User: How does this antibody Fv sit on its target, the nucleoside diphosphate kinase regulator from Sphingomonas?

Target: MYEVLTGGGERPPLHLGERESDLVSNLAVRAEHRQPLVAAMLLAEIDRAEIHDDANLPGDVVTLGATVKFVDERTARLRTVTLVLPGDANISLGRISILTPIGAALYGLSAGQTIDWPDRTGEQRRIRILAVEQPVRT

Starting design: VH: QVQLQQWGAGLLKPSETLSLTCAVYGGSIRTGVWSWIRQPPGKGLEWIGEIYADGSANYNPSLKSRVTMSVDTSKNQFSLKVSSVTAADTAVYFCARKSLTIDAIDVWGKGTTVTVSS VL: QSVLTQPPSASGTPGQRVSISCSGSSSNIGSNNVWWYQQLPGTAPKLLIFKNNERPSGVPDRFSGSKSGTSASLAISGLRSEDEADYYCAAGDDSSTMVVFGTGTKVTVL

A model of the two together, with the target as the first chain:
């Protein structure tokens, strides 16, 4: 199912933090009934990822809380979003849930990478990551 | 903290190409949006463009035909070229970083004065 | 014409409040956050306000920002001689995919 939805092409390498990806995997499992496609996508991407200790993850990897600028290469439309947990989602503030198709697609990518993604009509879309910024810490 | 150091030739003749480089310290060029801004003597700020780590860029439409930006991720640097300069291109040129989380240009280089003589 | 409009100058005496307007359009200020710069003579601009009304660490709370519709305002309360500088607003512009700056306001402390 997931392979058909992604078009079965080459998928970019992913890098994930161990503790965070365990949390995200648990969220995906719990969401399986309500969002079976998004959950399947997210679990498959986590399963294939290279896992690092969270402190060793490169700063340009899309993690929870990261702000990401990306382009839809077909339309040339630029978007900036912050990837968050479902309970923190707020479209008017640019906060998108990791349990959405675009949130799942962005997770674990790095600046300069692309991923192919079918839209709601099944047309392939290519999304390219332009910049990733981690949240500011005190 | 991110710091920027910029350099390039400051005196040009008309029709020459302006070339400036900016080095990024205290952070990775892959984690920001990198800009050039200029300020003619006694005048305001003019945004020239921005570039991302993958080399794609957005340019001020009024300058786009003459401007090229580039990035060298291995050196953690980005650069500006402005072709066919005239006296109107005389300005202080700043490199800068735009932060996605602040949603503003928040780090500036010290500026490079470029004078186009006759 | 990708600029935001500011008054060319403003002045006040020490202790007074000075306000600087910044007028734009629906494609810039109307749709995007506004930020402000202070530029002392011979120096690079310094970020003073971001996200319409937030201050970076180290900027005194006598600087405040606001936004309404397609316009924004910077206020300096308790004016001091060191506030004599040029001030610029800025915002992204969705229609041209660029950053636009204000025309600049020179603040003079009398």
């Amino acid at each position: 199912m997931y392979e058909v939805l992604t078009g079965g092409g080459e998928r970019p390498p992913l890098h994930l933090g161990e503790r965070e990806s365990d949390l995200v995997s648990n969220l995906a499992v719990r969401a399986e009934h309500r969002q079976p496609l998004v959950a399947a996508m997210l679990l498959a991407e986590i399963d294939r990822a290279e896992i690092h200790d969270d402190a060793n993850l490169p700063g340009d990897v899309v993690t929870l809380g990261a702000t990401v600028k990306f382009v839809d290469e077909r339309t040339a439309r630029l978007r900036t979003v912050t990837l968050v947990l479902p309970g923190d989602a707020n479209i008017s503030l640019g906060r998108i849930s990791i349990l959405t198709p675009i949130g799942a697609a962005l997770y674990g990518l790095s600046a300069g990478q692309t991923i192919d993604w079918p839209d709601r009509t099944g047309e392939q879309r290519r999304i390219r990551i332009l910049a990733v910024e981690q949240p500011v810490r005190t | 903290q991110v710091q920027l150091q910029q350099w390039g030739a400051g005196l040009l003749k008309p029709s020459e190409t302006l070339s400036l480089t900016c080095a990024v310290y205290g952070g990775s060029i892959r984690t920001g949006v990198w800009s050039w801004i200029r300020q003619p003597p006694g005048k305001g700020l003019e945004w020239i463009g921005e570039i991302y780590a993958d080399g794609s860029a957005n340019y001020n439409p009024s300058l786009k035909s003459r401007v090229t930006m580039s990035v060298d991720t291995s050196k953690n640097q980005f650069s500006l070229k402005v072709s066919s300069v005239t006296a109107a291109d005389t300005a202080v040129y700043f490199c800068a970083r735009k932060s996605l989380t602040i949603d503003a240009i928040d780090v500036w280089g010290k500026g490079t004065t470029v004078t186009v003589s006759s | 014409q990708s600029v935001l409009t500011q008054p060319p100058s403003a002045s006040g005496t020490p202790g007074q409040r000075v306000s600087i307007s910044c007028s734009g359009s629906s494609s810039n200020i109307g749709s995007n956050n506004v930020w402000w710069y202070q530029q002392l003579p011979g120096t690079a601009p310094k970020l003073l306000i971001f996200k319409n009304n937030e201050r970076p660490s180290g900027v005194p709370d006598r600087f405040s920002g606001s936004k309404s519709g397609t316009s924004a305002s910077l206020a300096i309360s308790g004016l001091r001689s060191e506030d004599e500088a040029d001030y610029y607003c800025a915002a992204g512009d969705d229609s041209s995919t660029m950053v636009v700056f204000g025309t600049g306001t020179k603040v003079t402390v009398l």

Model: Its heavy-chain loops lie against the target's strands and neighbouring loops. Binder residues are marked heavy or light, all others are the target's, and numbering is sequential along each chain. CDR-H1 rests on Gly59 and Asp60. In CDR-H2, heavy Glu50 and heavy Asp54 form salt bridges with Lys69 and Arg128, respectively, while CDR-H3 reaches across to Glu133. The structures are computed, and every effect on binding reflects a prediction model's judgement of the interface rather than a measurement.

User: With that as the baseline, what about lysine in place of both heavy Arg30 and heavy Leu100?

Model: The arginine touches Asp60, and the leucine lies across Thr67, Lys69, Ala131 and Glu133. This mutant is expected to be a far weaker binder. It cannot be placed reliably, perhaps because a positive charge replaces hydrophobic packing beside Lys69.

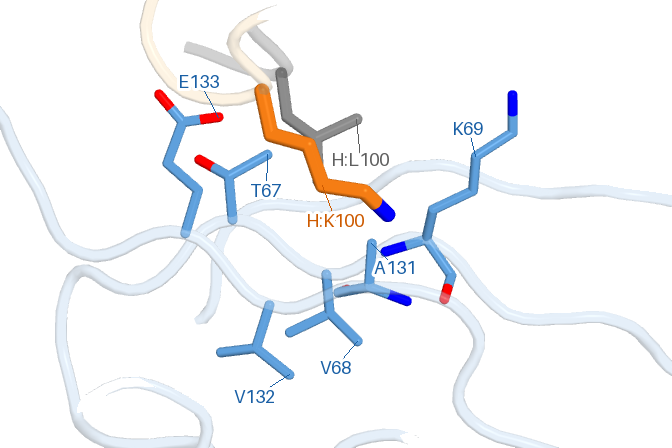
Lysine (orange) in place of heavy Leu100 (gray), overlaid on the baseline pose near target Thr67, Lys69 and Glu133 (blue). In every panel, a dashed line is a polar contact in that particular model; only those that persist from model to model count as bonds in the text.

User: And isoleucine in place of heavy Thr101?

Model: This CDR-H3 threonine touches and hydrogen-bonds to Glu133. The mutant is expected to be a stronger binder and becomes the baseline. Isoleucine leans on Glu133 and bonds to it through the backbone, so extra nonpolar surface seems more useful than the hydroxyl.

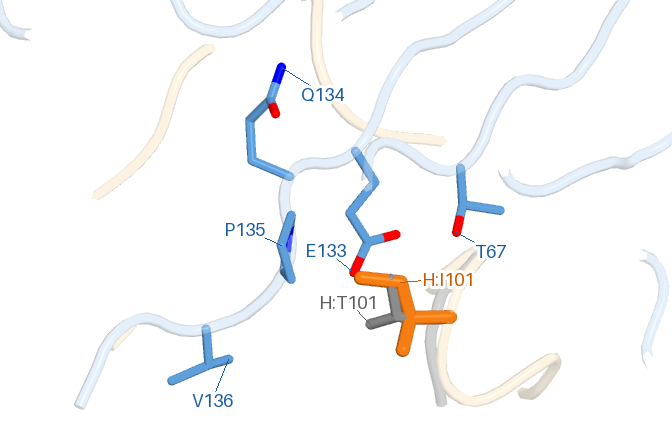
Isoleucine in place of heavy Thr101, near target Glu133 and Val136.

User: Asparagine in place of both heavy Thr31 and heavy Leu100?

Model: The threonine meets Gly59 and Asp60, and the leucine's patch now includes Val68. A far weaker binder is expected, with no dependable pose. Losing the leucine again is the likely cause, though neither mutant isolates it.

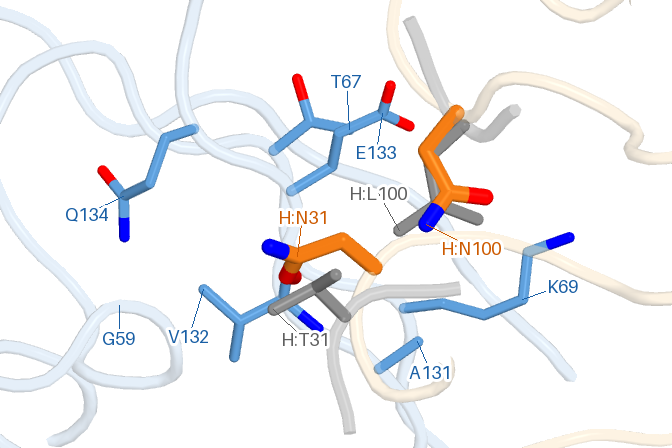
Asparagine in place of heavy Thr31 and heavy Leu100, near target Gly59, Lys69 and Glu133.

User: What about lysine in place of heavy Arg30, with arginine in place of heavy Ser99?

Model: The original arginine touches Asp60, and the serine hydrogen-bonds to Glu133. This is expected to be a weaker binder. Lysine still meets Asp60 and the new arginine forms a salt bridge with Glu133, but heavy Leu100 leaves Val68, suggesting that the added bulk disturbs CDR-H3.

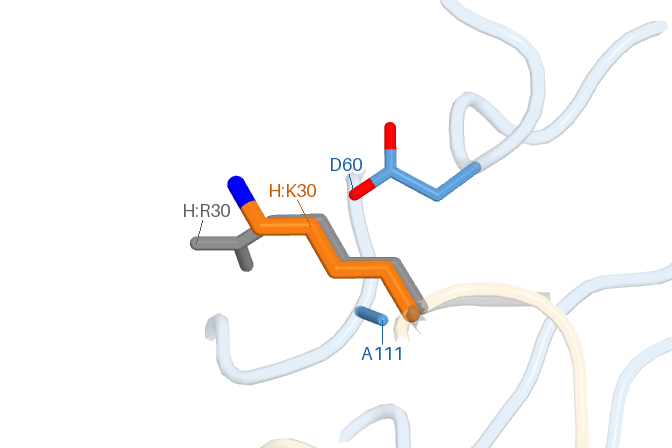
Lysine in place of heavy Arg30, near target Asp60 and Ala111.

User: Valine in place of heavy Ala53, with tyrosine in place of light Gly92?

Model: The alanine grazes Leu130, and the CDR-L3 glycine makes no lasting contact. Predicted binding is about the same, so the baseline stays. Valine meets Ala111, tyrosine brushes Leu78 and heavy Arg30 gains a salt bridge to Asp60, apparently to little net benefit.

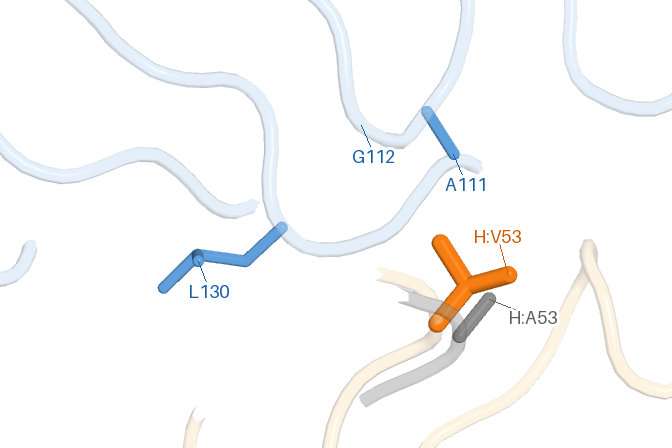
Valine in place of heavy Ala53, near target Ala111 and Leu130.

User: Tyrosine in place of heavy Gly32, with isoleucine in place of heavy Asn58?

Model: The originals only skim Ala131 and Leu78, respectively. A stronger binder is expected, and both mutations join the baseline. Tyrosine rests against Glu133 and isoleucine against Leu78, while heavy Asp54 reaches Gly112 and heavy Leu100 reaches Thr80. The pair probably fills gaps, though their contributions cannot be separated.

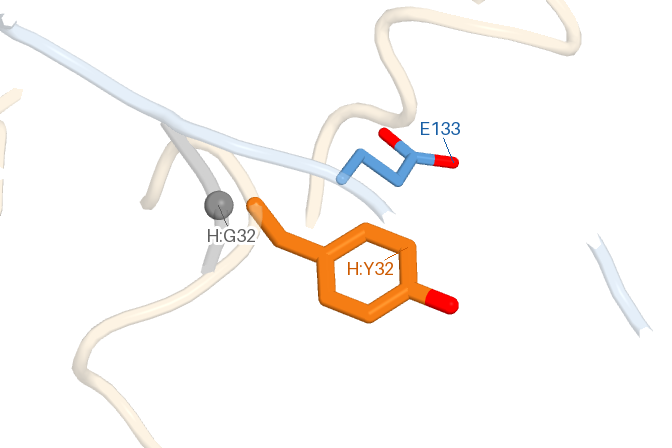
Tyrosine in place of heavy Gly32, near target Glu133.

User: Glycine back in place of heavy Tyr32, with threonine in place of heavy Ser99?

Model: Both current residues engage Glu133. The mutant is expected to be a weaker binder. The ring's packing and the serine's hydrogen bond disappear, and heavy Leu100 loses Thr80, which probably outweighs a backbone bond gained between heavy Ile101 and Glu133.

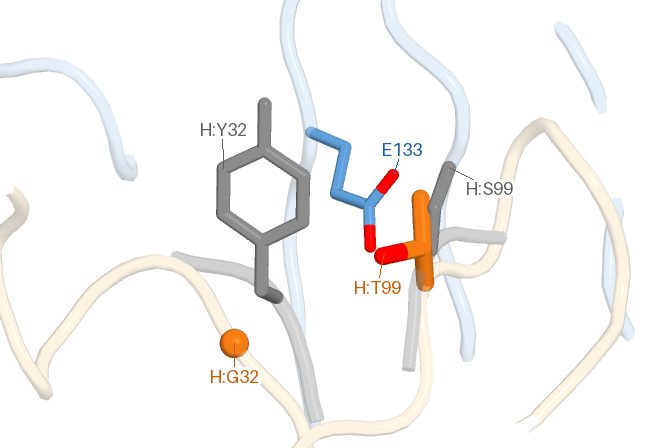
Glycine in place of heavy Tyr32 and threonine in place of heavy Ser99, near target Glu133.

User: Asparagine in place of heavy Arg30, with glutamate in place of heavy Tyr52?

Model: The arginine now forms a salt bridge with Asp60, while the tyrosine hydrogen-bonds to Lys69 and lies against it and Leu130. Expect a far weaker binder. No trustworthy pose emerges, but glutamate's charge may be a poor substitute for the ring's packing, even near a lysine.

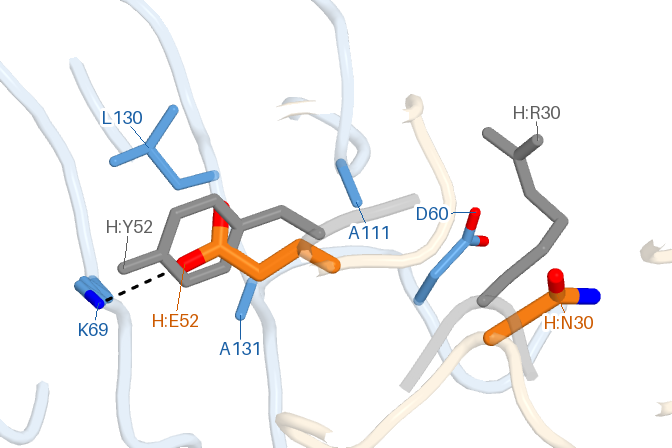
Asparagine in place of heavy Arg30 and glutamate in place of heavy Tyr52, near target Asp60, Lys69 and Leu130.

User: Arginine in place of both heavy Thr31 and heavy Ala53?

Model: The threonine covers Gly59 and Asp60, and the alanine grazes Leu130. This mutant is expected to be a weaker binder. Heavy Arg53 pairs with Asp60 and bonds to Ala111's backbone, but heavy Arg31 keeps only Gly59. Contacts with Gly112 and Thr80 also go, possibly through crowding.

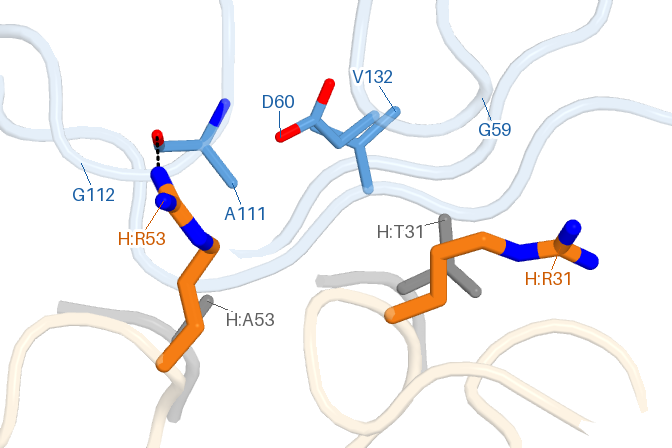
Arginine in place of heavy Thr31 and heavy Ala53, near target Gly59, Asp60 and Ala111.

User: What does serine in place of heavy Arg30 do?

Model: It removes the salt bridge to Asp60, yet a comparable binder is expected. Serine hardly reaches Asp60, so that bridge appears dispensable. The baseline keeps arginine.

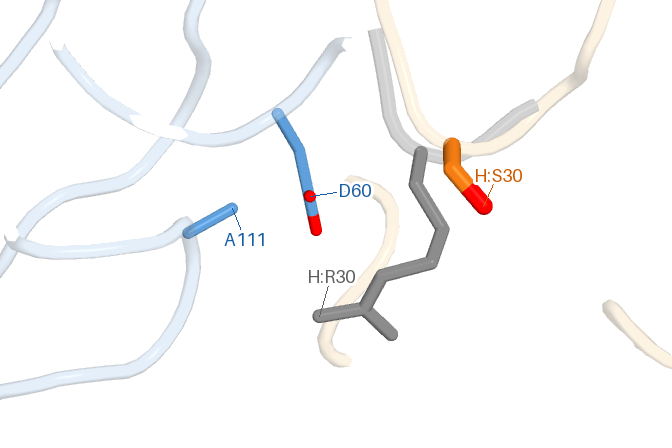
Serine in place of heavy Arg30, near target Asp60 and Ala111.

User: Tryptophan in place of heavy Asp54?

Model: The aspartate touches Gly112 and pairs with Arg128. Predicted binding is similar, and the mutation is not kept. Tryptophan spreads over Ala111, Gly112, Arg128 and Leu130 and bonds to Leu130's backbone, perhaps just offsetting the lost salt bridge and reduced packing at Lys69 and Thr80.

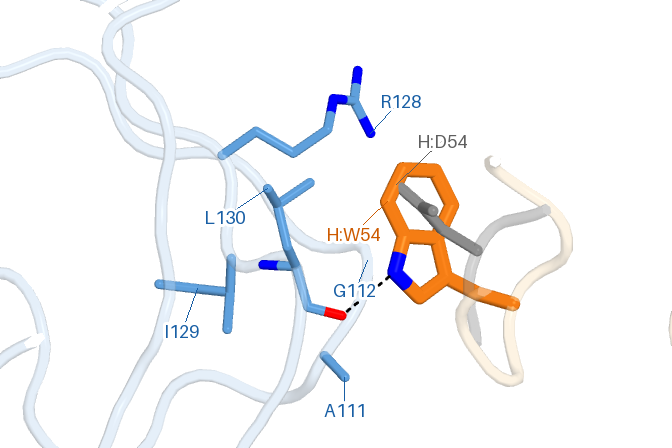
Tryptophan in place of heavy Asp54, near target Gly112, Arg128 and Leu130.

User: Phenylalanine in place of heavy Lys98, with isoleucine in place of light Val99?

Model: The CDR-H3 lysine brushes Glu133, and the CDR-L3 valine has no stable target contact. The result is expected to be a stronger binder, and both mutations enter the baseline. Their contacts are unchanged and do not explain it. Better loop support might, or removal of a positive charge that sits near Lys69 in the starting design.

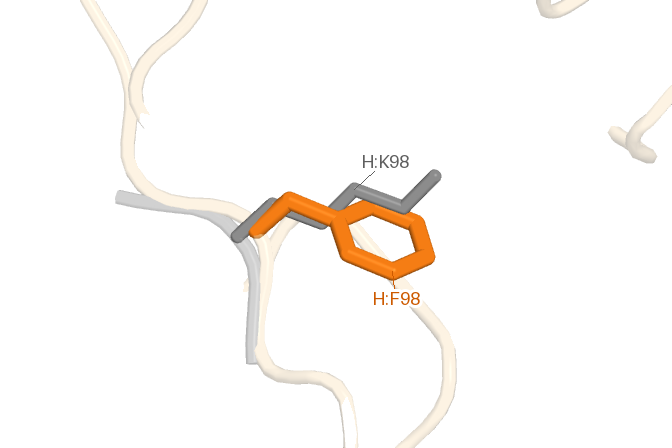
Phenylalanine in place of heavy Lys98, with no target residue close enough to draw.

User: Histidine in place of heavy Tyr32, with lysine in place of heavy Ile101?

Model: Both originals press against Glu133. A weaker binder is expected. Histidine adds a hydrogen bond to Glu133, while lysine bonds to it through the backbone and packs against Val136 instead. Polar bonds may not repay the lost nonpolar surface.

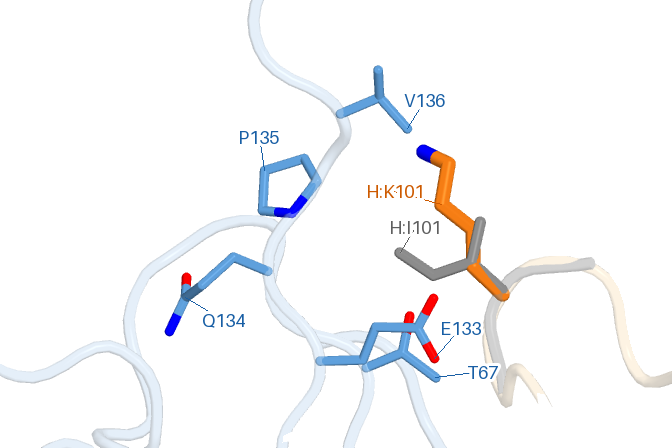
Lysine in place of heavy Ile101, near target Glu133 and Val136.

User: Serine in place of heavy Arg30, with arginine in place of heavy Ile101?

Model: The current residues meet Asp60 and Glu133, respectively. This is expected to be a weaker binder, although the new arginine forms a salt bridge with Glu133 and reaches Pro135 and Val136. Serine skims Asp60 and Ala111, and heavy Asp54 loses Gly112. Since serine alone is neutral on an earlier baseline, replacing isoleucine is the likelier cause.

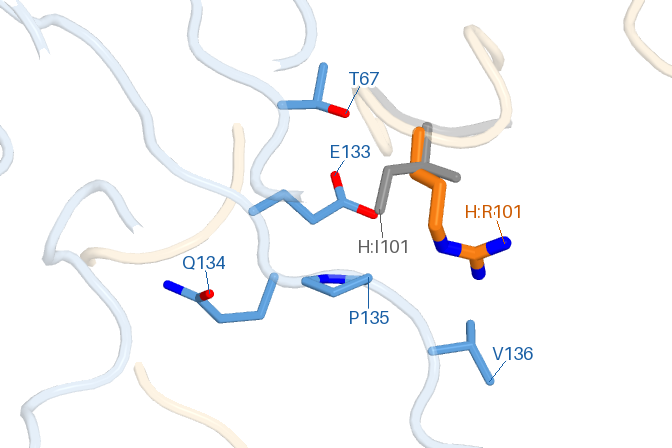
Arginine in place of heavy Ile101, near target Glu133, Pro135 and Val136.

User: Valine in place of both heavy Ser56 and heavy Ile101?

Model: The serine hydrogen-bonds to Arg128, and the isoleucine leans on Glu133. Expect a weaker binder. Heavy Val56 trades that bond for contact with Leu130, heavy Val101 still meets Glu133, and heavy Leu100 loses Thr80. Either the missing hydroxyl or the shorter side chain could be responsible.

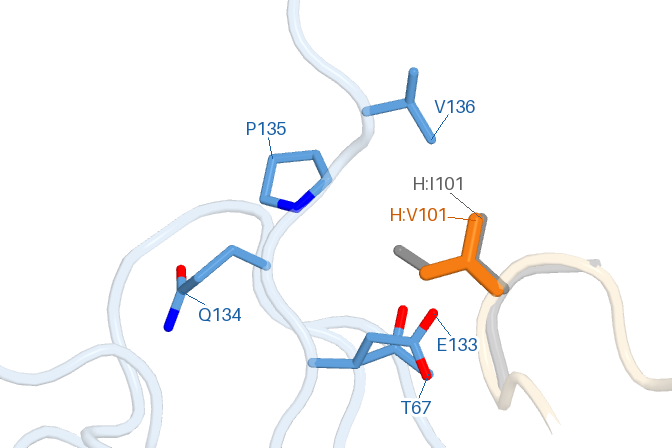
Valine in place of heavy Ile101, near target Glu133 and Val136.

User: Arginine in place of heavy Thr31 on its own?

Model: The threonine sits against Gly59 and Asp60. The mutant is expected to be a weaker binder. Arginine touches only Gly59, and heavy Leu100 slips off Thr80, suggesting that compact fit matters more here than a charge complementary to Asp60.

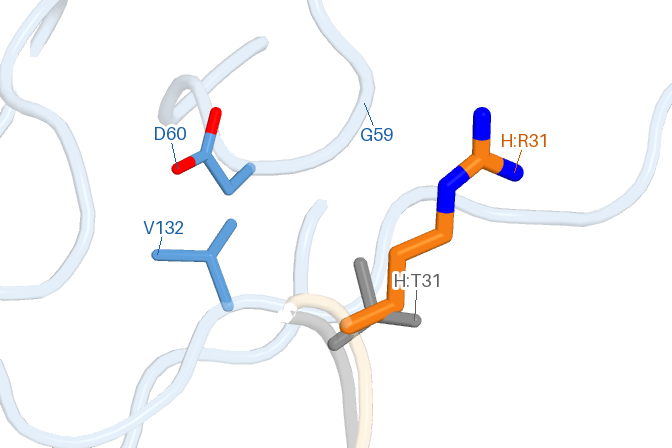
Arginine in place of heavy Thr31, near target Gly59 and Asp60.

User: Glutamine in place of heavy Asp54?

Model: The aspartate contacts Gly112 and Arg128. An equally strong binder is expected, more or less, so the baseline stands. Glutamine touches Gly112 and Leu130 and bonds to the backbones of Ile129 and Leu130, plausibly compensating for lost salt bridges at Arg128 and Asp60.

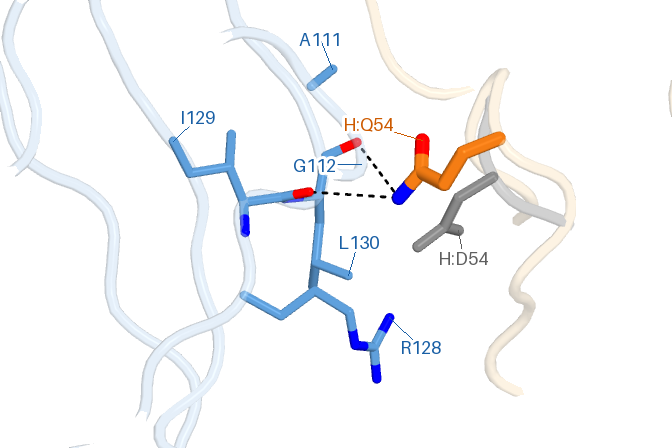
Glutamine in place of heavy Asp54, near target Gly112, Ile129 and Leu130.

User: Which design comes out best, and what does this target want?

Model: The best is the current baseline: VH: QVQLQQWGAGLLKPSETLSLTCAVYGGSIRTYVWSWIRQPPGKGLEWIGEIYADGSAIYNPSLKSRVTMSVDTSKNQFSLKVSSVTAADTAVYFCARFSLIIDAIDVWGKGTTVTVSS VL: QSVLTQPPSASGTPGQRVSISCSGSSSNIGSNNVWWYQQLPGTAPKLLIFKNNERPSGVPDRFSGSKSGTSASLAISGLRSEDEADYYCAAGDDSSTMIVFGTGTKVTVL

It carries heavy Tyr32, heavy Ile58, heavy Phe98, heavy Ile101 and light Ile99. Its interface is confidently modelled, and it is expected to be a far stronger binder than the starting design.

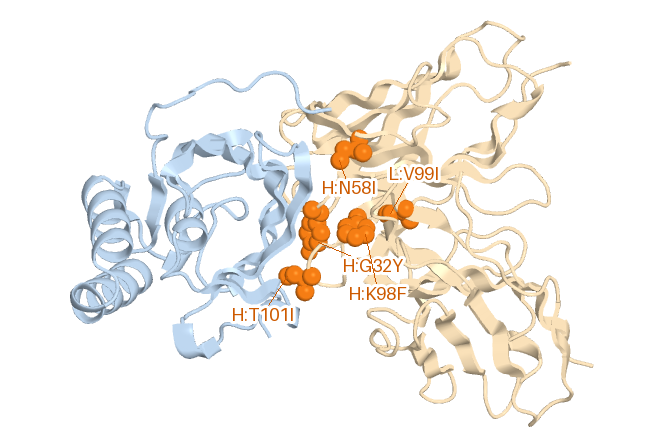
The final complex, with the target pale blue, the binder pale orange and the mutated side chains as orange spheres.

The predictions favor hydrophobic and aromatic packing across the target's strands: heavy Leu100 at the centre, heavy Tyr52 against Lys69 and Leu130, heavy Ile58 on Leu78, and heavy Tyr32 and heavy Ile101 around Glu133. They favor keeping compact polar residues nearby, with heavy Thr31 at Asp60, heavy Ser56 at Arg128 and heavy Ser99 at Glu133. Heavy Phe98 and light Ile99 appear to help indirectly. Many of these preferences rest on paired mutations, and heavy Glu50's bridge to Lys69 is untested.

The salt bridges from heavy Arg30 and heavy Asp54 look replaceable. The predictions argue against polar replacements for heavy Leu100, losing the ring of heavy Tyr52, and long positive side chains at heavy positions 31, 99 and 101, even where they form a new salt bridge.